User: The target is an Aip3p/Bud6 N-terminal domain-containing protein from Agaricomycetes incertae sedis.

Target sequence: MSGSAYQRFGYASSSPGGSSTDSRRQQSSSATPIVDVPTAVQNLLLATTRLQDVLRKWSEMRASETQVSDVYVQLGNEFNTMVTAFARHNIDMSEIYAVPRELRAVLEQCLAEDPSPQVLEQYMPAVRTILYHLLEGLKNKQNDYKRAAGRR

Starting minibinder: DPSEWLRRYLREYAASASNPRAREIVDILLSIWDFLNSSTDNDDDDDDARRKRRVKIFSSLAPFFMPF

Predicted starting complex, target first:
Amino acid sequence: MSGSAYQRFGYASSSPGGSSTDSRRQQSSSATPIVDVPTAVQNLLLATTRLQDVLRKWSEMRASETQVSDVYVQLGNEFNTMVTAFARHNIDMSEIYAVPRELRAVLEQCLAEDPSPQVLEQYMPAVRTILYHLLEGLKNKQNDYKRAAGRR
Amino acid sequence: DPSEWLRRYLREYAASASNPRAREIVDILLSIWDFLNSSTDNDDDDDDARRKRRVKIFSSLAPFFMPF
């Protein structure tokens, strides 16, 4: 047995099809609202701060693995909204497309351990590196956005 | 001005960090901060509330990268 995807981080898509929670607003979770680039960036940054907070709480046994997964899903939705917002301006975000996948992989490894500050500290450098790459990509692409908007 | 307060806060944080890349992290954060503020250049109270929310977000982000 492996920490398979359906148990590691896929539980948000509930396997027991009889559960009404699985049928809740799939659209709200996967919807890509129309927001401008600055708003999408700010919302994504907010989601990253929420991930920081829920991981700290998990390490202190004040948040469950499910609560971490829910915050990760919210971050993924904001990431997709951000990508779509840039795409409306013909700006390709492929440079950082791997961020949600890499983040998921690290989180799955972390959450497979018993919660403790020591375990979180073990995985946090990888989380920071991934989120640093996210910020770097946002900086690079927002400059492209400003140049395109500032054209004659 | 909130932009000046945030710049000072972030640079003081970077000066206290042991990470040799702390200045680079601060420069990235300030670049994004400036982008968000200039892109919502406006004149009403709703935008002031959004700016204050941005200060809170960025004040949380900097310490997260401190051990980096």

All structures and binding effects here come from computation, not measurement.

The first trial puts threonine in place of the binder's Arg50 and tryptophan in place of its Phe68. Does this variant bind more tightly than the starting design?

Model: No, it is predicted to bind about as tightly. Trp68 rests against the target's Arg128, Thr129 and Tyr132 as phenylalanine does, adding a hydrogen bond to Thr129. Position 50 only grazes target Gln42 either way. The starting design remains the parent sequence, the best so far, on which the next trial builds.

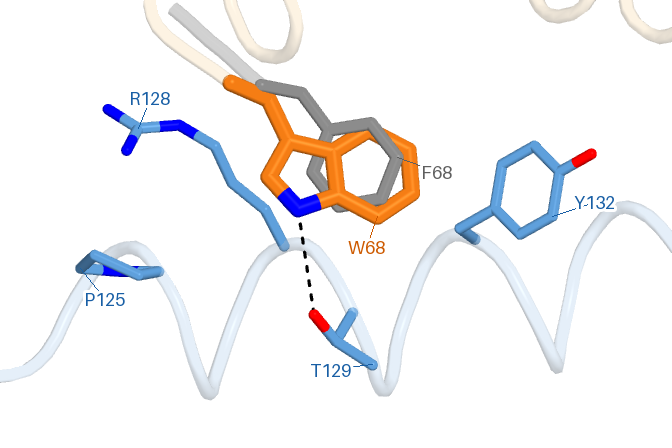
Tryptophan (orange) in place of Phe68 (gray), with target Arg128, Thr129 and Tyr132 (blue). Only one of the repeated predictions is pictured each time, with dashes for its possible hydrogen bonds; some don't hold up in repeat predictions, and the text doesn't count them.

User: Explain briefly how tyrosine in place of Phe35 and methionine in place of Phe58 change binding.

Model: They sharply erode predicted binding. Phe35, on the binder's second helix, nestles among target Val37, Pro38, Gln142, Tyr145 and Lys146; tyrosine loses Pro38 and Lys146. On the third helix, Met58 hardly reaches target Leu45, which Phe58 presses against. Either mutation could be responsible.

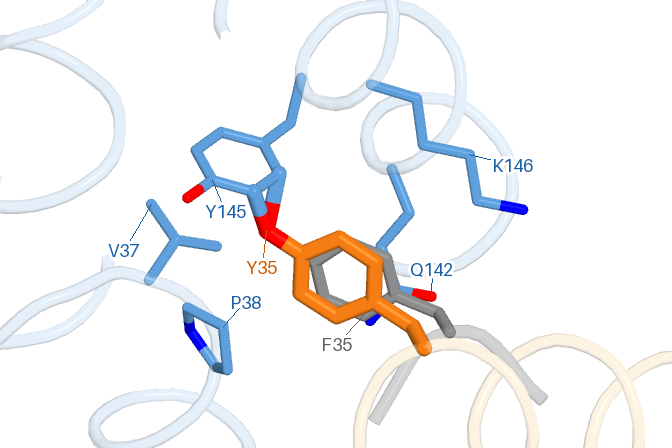
Tyrosine in place of Phe35, with target Val37, Pro38, Gln142, Tyr145 and Lys146.

User: Is a variant with tyrosine in place of Phe35 and tryptophan in place of Ile57 worse at binding than the parent sequence?

Model: Yes, it is predicted to be far worse. Ile57 normally lies against target Gln42, Leu45 and Leu46. Both replacements are larger and may crowd the interface, but the variant cannot be placed reliably, so its contacts are unknown.

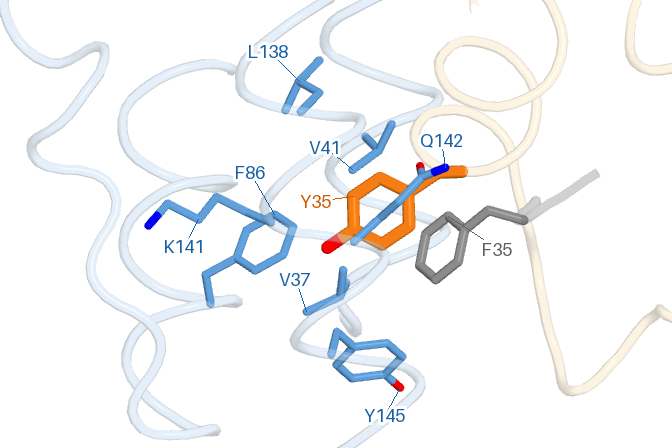
Tyrosine in place of Phe35, overlaid on the parent's pose, with target Val37, Val41, Gln142 and Tyr145.

User: With proline in place of both Glu24 and Phe35, is the binder stronger or weaker?

Model: Much weaker, by prediction, with no dependable bound arrangement. The mutations remove the Phe35 ring and the glutamate that hydrogen-bonds to target Tyr132. Proline also lacks a backbone amide hydrogen, so it may disrupt the second helix.

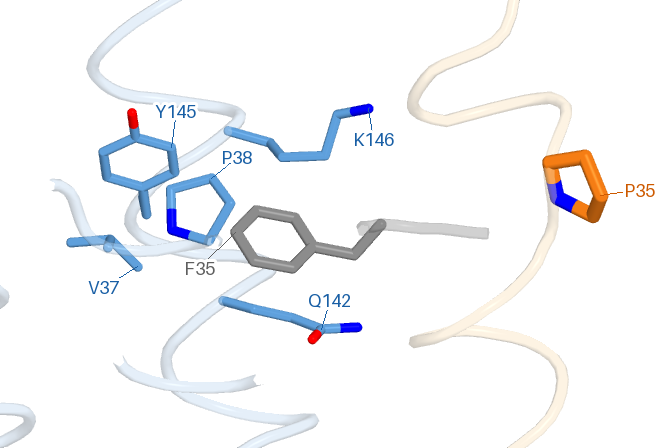
Proline in place of Phe35, overlaid on the parent's pose, with target Pro38, Gln142 and Tyr145.

User: Can you tell me whether glutamate in place of Arg54 and leucine in place of Phe58 damage the interface?

Model: Yes, predicted binding suffers greatly. Arg54 hydrogen-bonds to target Gln42 and Phe58 leans on target Leu45, whereas neither replacement keeps a stable contact. The binder shifts, and its Glu24 and Ile28 let go of target Tyr132, suggesting that one or both original residues help seat it.

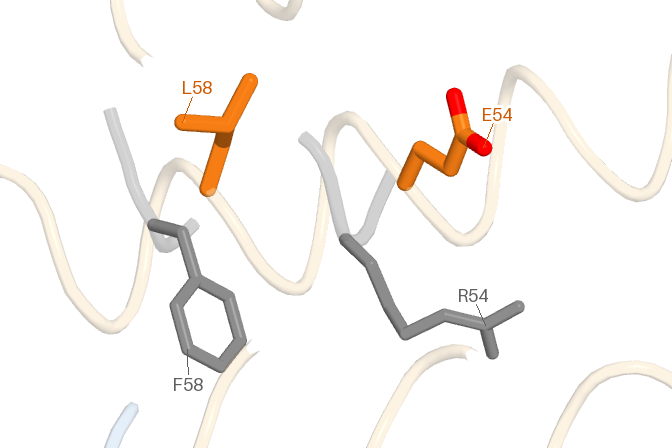
Glutamate in place of Arg54 and leucine in place of Phe58, with the parent overlaid on the new pose and no target residue near enough to draw.

User: Does tryptophan in place of both Ile57 and Leu61 give tighter binding?

Model: No, modelled binding is far looser. Trp57 keeps target Leu45 but loses Gln42 and Leu46. Trp61 trades target Leu45 and Thr49 for Leu131 and a hydrogen bond to Thr48. The binder's Arg54 loses its hydrogen bond and Phe58 its packing, so the large rings probably unseat the third helix.

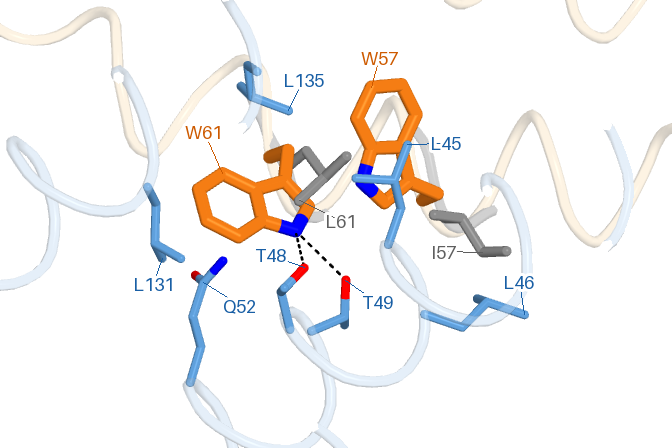
Tryptophan in place of Ile57 and Leu61, with target Leu45, Leu46, Thr48, Thr49 and Leu131.

User: How do tyrosine in place of Arg54 and tyrosine in place of Phe64 change binding?

Model: They severely erode computed binding. In the parent sequence, Arg54 bonds to target Gln42, and Phe64 sits among target Gln52, Met124, Arg128 and Leu131. The variant has no trustworthy placement, so contacts cannot show which mutation matters.

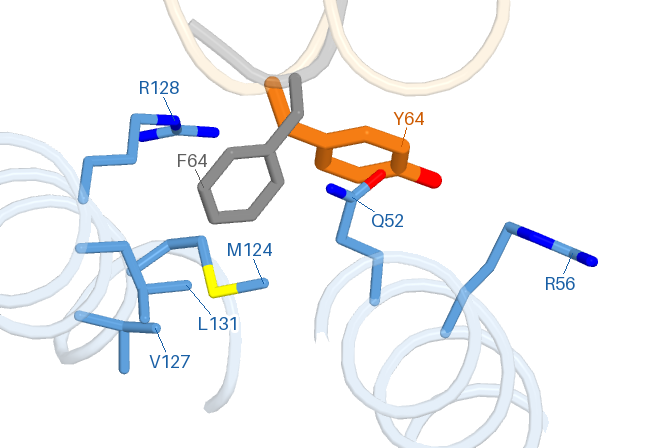
Tyrosine in place of Phe64, overlaid on the parent's pose, with target Gln52, Met124, Arg128 and Leu131.

User: Is a variant with glutamate in place of both Ser38 and Arg53 worse at binding?

Model: No, it is predicted to be better. Ser38 has no lasting contact, while Glu38 forms a salt bridge with target Lys146. Arg53 only brushes target Gln42, while Glu53 hydrogen-bonds to it. Carboxylates suit both the positive lysine and the glutamine's amide, so either may help. Both mutations enter the parent sequence.

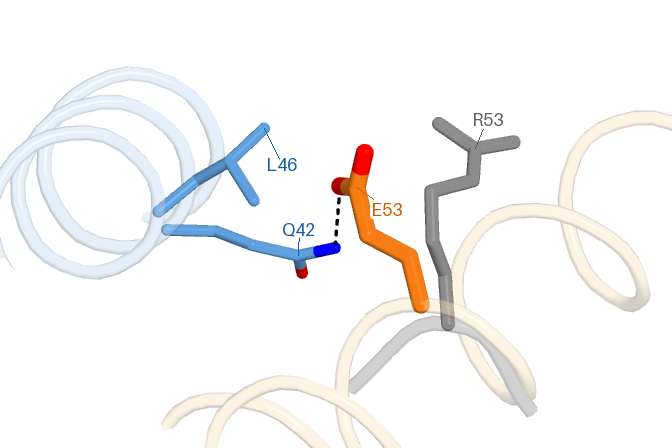
Glutamate in place of Arg53, with target Gln42 and Leu46.

User: Does histidine in place of both Glu24 and Ser39 make a stronger or weaker binder?

Model: Neither, it is predicted to be about on par. His24 gives up the hydrogen bond to target Tyr132, while His39 keeps serine's contact with target Pro38 and adds Lys146. Elsewhere, binder Arg50 gains contacts and Phe68 loses them. These changes may cancel, and the parent sequence stays.

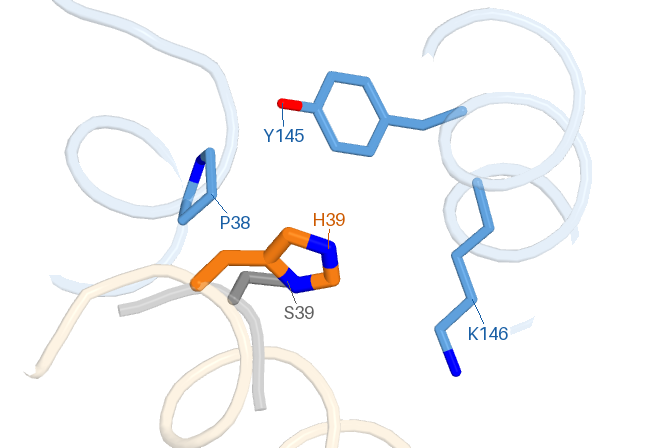
Histidine in place of Ser39, with target Pro38, Tyr145 and Lys146.

User: Do tyrosine in place of Trp33 and leucine in place of Phe64 damage the interface?

Model: No, they are expected to benefit binding, and both join the parent sequence. Neither residue at position 33 steadily touches the target. Leu64 keeps target Gln52 and the backbone hydrogen bond to Arg128, but loses the ring's packing against Met124, Arg128 and Leu131. The contacts do not explain the gain.

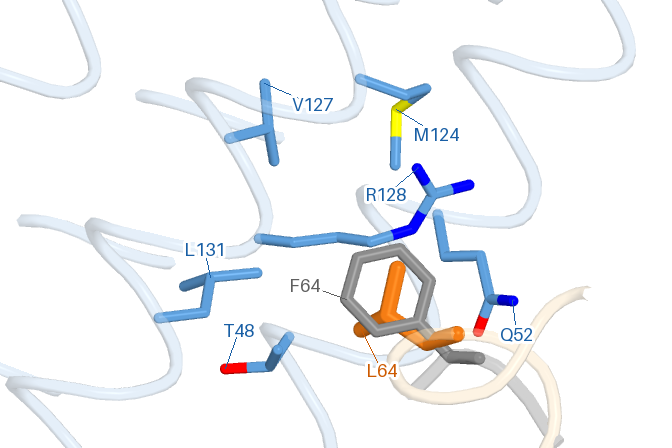
Leucine in place of Phe64, with target Gln52, Met124, Arg128 and Leu131.

User: With lysine in place of Asp27 and glutamine in place of Leu36, does the variant bind more tightly?

Model: No, far less tightly in the prediction. Position 27 stays off the interface. Leu36, on the second helix, fits against target Pro38, Val41 and Gln42; glutamine holds only Pro38, hydrogen-bonding to its backbone. A polar amide is probably a poor substitute for leucine beside the nonpolar valine.

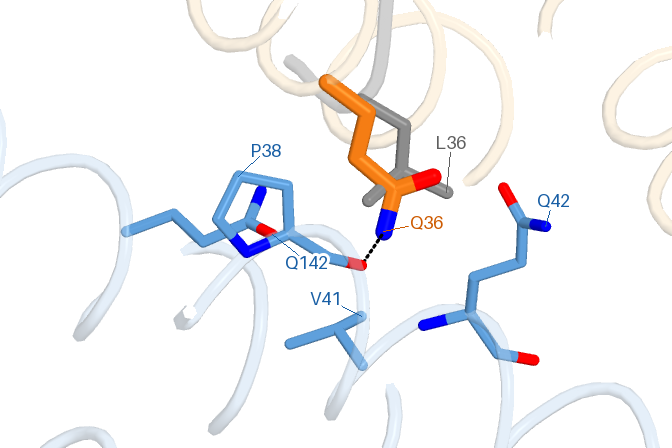
Glutamine in place of Leu36, with target Pro38, Val41 and Gln42.

User: What do leucine in place of Ile32 and glutamine in place of Leu36 do to binding?

Model: They greatly erode predicted binding. Position 32 keeps target Lys139 but exchanges Leu135 for Leu138. Gln36 touches target Pro38 and Gln42 yet again misses Val41.

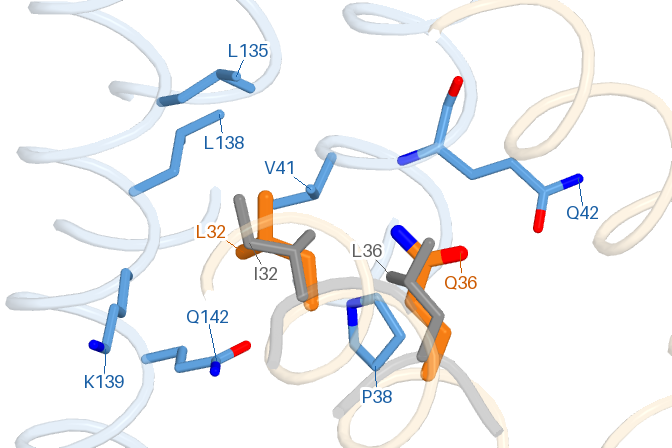
Leucine in place of Ile32 and glutamine in place of Leu36, with target Pro38, Val41, Leu135 and Leu138.

User: Is binding worse with glutamate in place of Arg21 and glutamine in place of Leu36?

Model: Yes, far worse as modelled. Position 21, in a loop, has no stable contact either way. Gln36 hydrogen-bonds to target Gln142 but leaves Val41 and Gln42, while binder Ser31 loses its own bonds to Gln142.

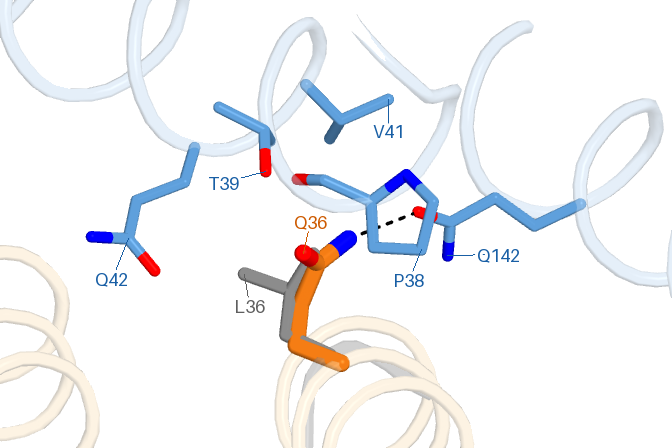
Glutamine in place of Leu36, with target Pro38, Val41, Gln42 and Gln142.

User: Is the binder stronger or weaker with glutamine in place of Leu36 and alanine in place of Ser60?

Model: Weaker, by prediction. Ala60 meets target Thr49 as serine does, while Gln36 bonds to the backbone of target Pro38 and loses Val41 and Gln42. The drop is smaller than in the preceding Gln36 trials, perhaps because alanine favors the helix.

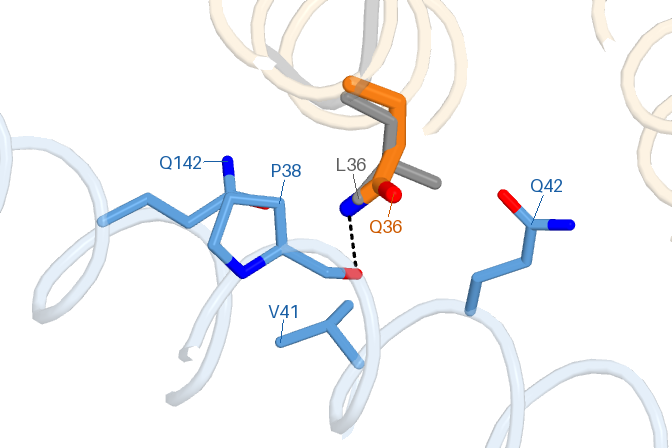
Glutamine in place of Leu36, near target Pro38, Val41 and Gln42.

User: Can you say whether glutamine in place of Leu36 and asparagine in place of Asp46 harm the interface?

Model: Yes, computed binding suffers badly. Loop position 46 has no steady hold on the target before or after. Gln36 retains target Pro38 and Gln42 without Val41, and binder Arg50 and Glu53 lose their hydrogen bonds to Gln42.

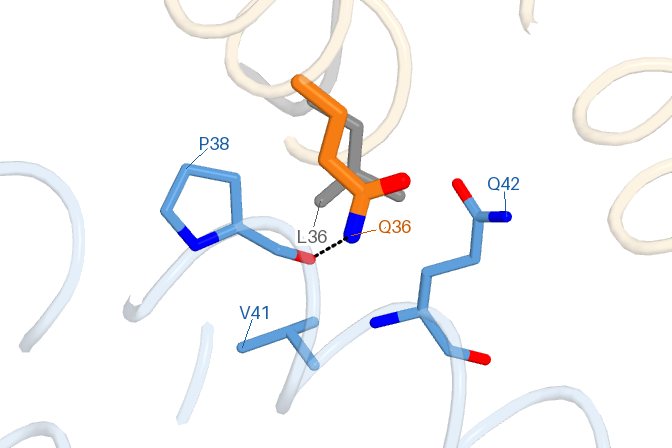
Glutamine in place of Leu36, beside target Pro38, Val41 and Gln42.

User: Does a variant with glutamine in place of Leu36 and glycine in place of Asp44 bind more tightly?

Model: No, it is expected to bind much less tightly. Neither residue at loop position 44 engages the target, and Gln36 again loses target Val41 and Gln42. Glutamine is never tried alone, but its poor showing with such varied partners points to the loss of Leu36.

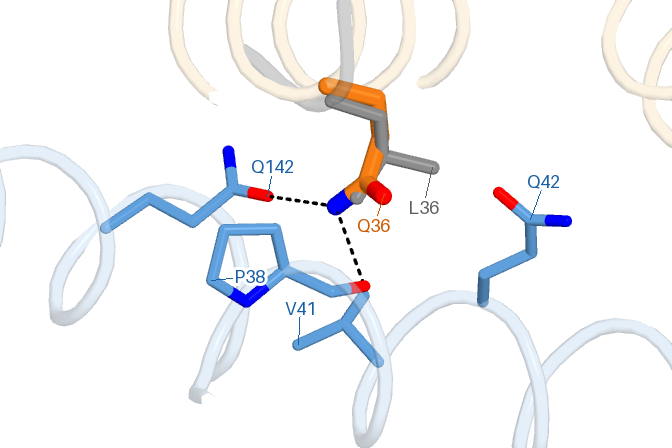
Glutamine in place of Leu36, alongside target Pro38, Val41, Gln42 and Gln142.

User: Explain how serine in place of Glu24 and isoleucine in place of Phe35 change binding.

Model: They steeply erode predicted binding. Ser24 loses the hydrogen bond to target Tyr132. Ile35 keeps target Gln142 and gains Val41, but leaves Val37, Pro38, Tyr145 and Lys146. Since the histidine variant loses the same hydrogen bond without an overall cost, the missing ring is the likelier cause.

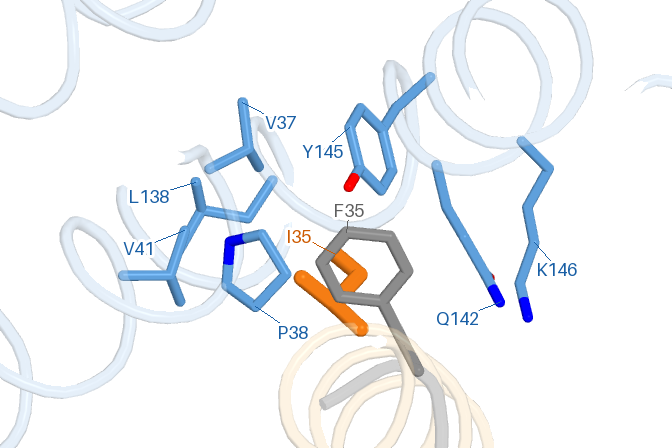
Isoleucine in place of Phe35, with target Val37, Pro38, Val41, Gln142 and Tyr145.

User: Which design is best overall, and what does this target want from a binder?

Model: The best has tyrosine in place of Trp33, glutamate in place of Ser38 and Arg53, and leucine in place of Phe64. It is predicted to bind better than the start, with a confidently modelled interface.

Final sequence: DPSEWLRRYLREYAASASNPRAREIVDILLSIYDFLNESTDNDDDDDDARRKERVKIFSSLAPLFMPF

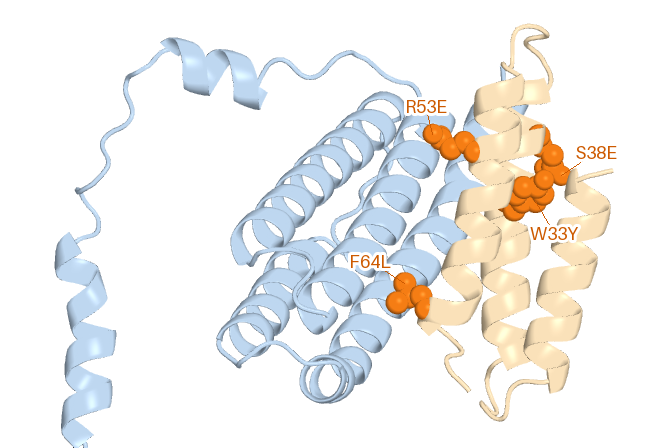
The final complex, with the target pale blue, the binder pale orange and side chains that differ from the start as orange spheres.

The predictions favor two helices with nonpolar faces edged by hydrogen bonds. On the binder's second helix, they favor phenylalanine at 35 against target Pro38 and Tyr145, and leucine at 36 against target Val41, while binder Ile25, Ile28, Leu29 and Ile32 cover target Tyr132, Leu135 and Lys139. On the third, Ile57, Phe58 and Leu61 line the target from Leu45 to Thr49, and Phe65 meets target Leu131, Tyr132 and Leu135.

At the edge, they favor Glu53 and Arg54 bonding to target Gln42. Glu38 with Glu53, and Tyr33 with Leu64, are supported only as pairs, and the Glu38 salt bridge is not among the final contacts. Binder positions 24, 39, 50 and 68 appear to tolerate some change.

The predictions disfavor glutamine at 36, even when it adds a hydrogen bond, and tyrosine, isoleucine or proline at 35. The paired mutations involving 54, 57, 58 and 61 also fare poorly, which argues for keeping the arginine and the size and shape of those nonpolar side chains.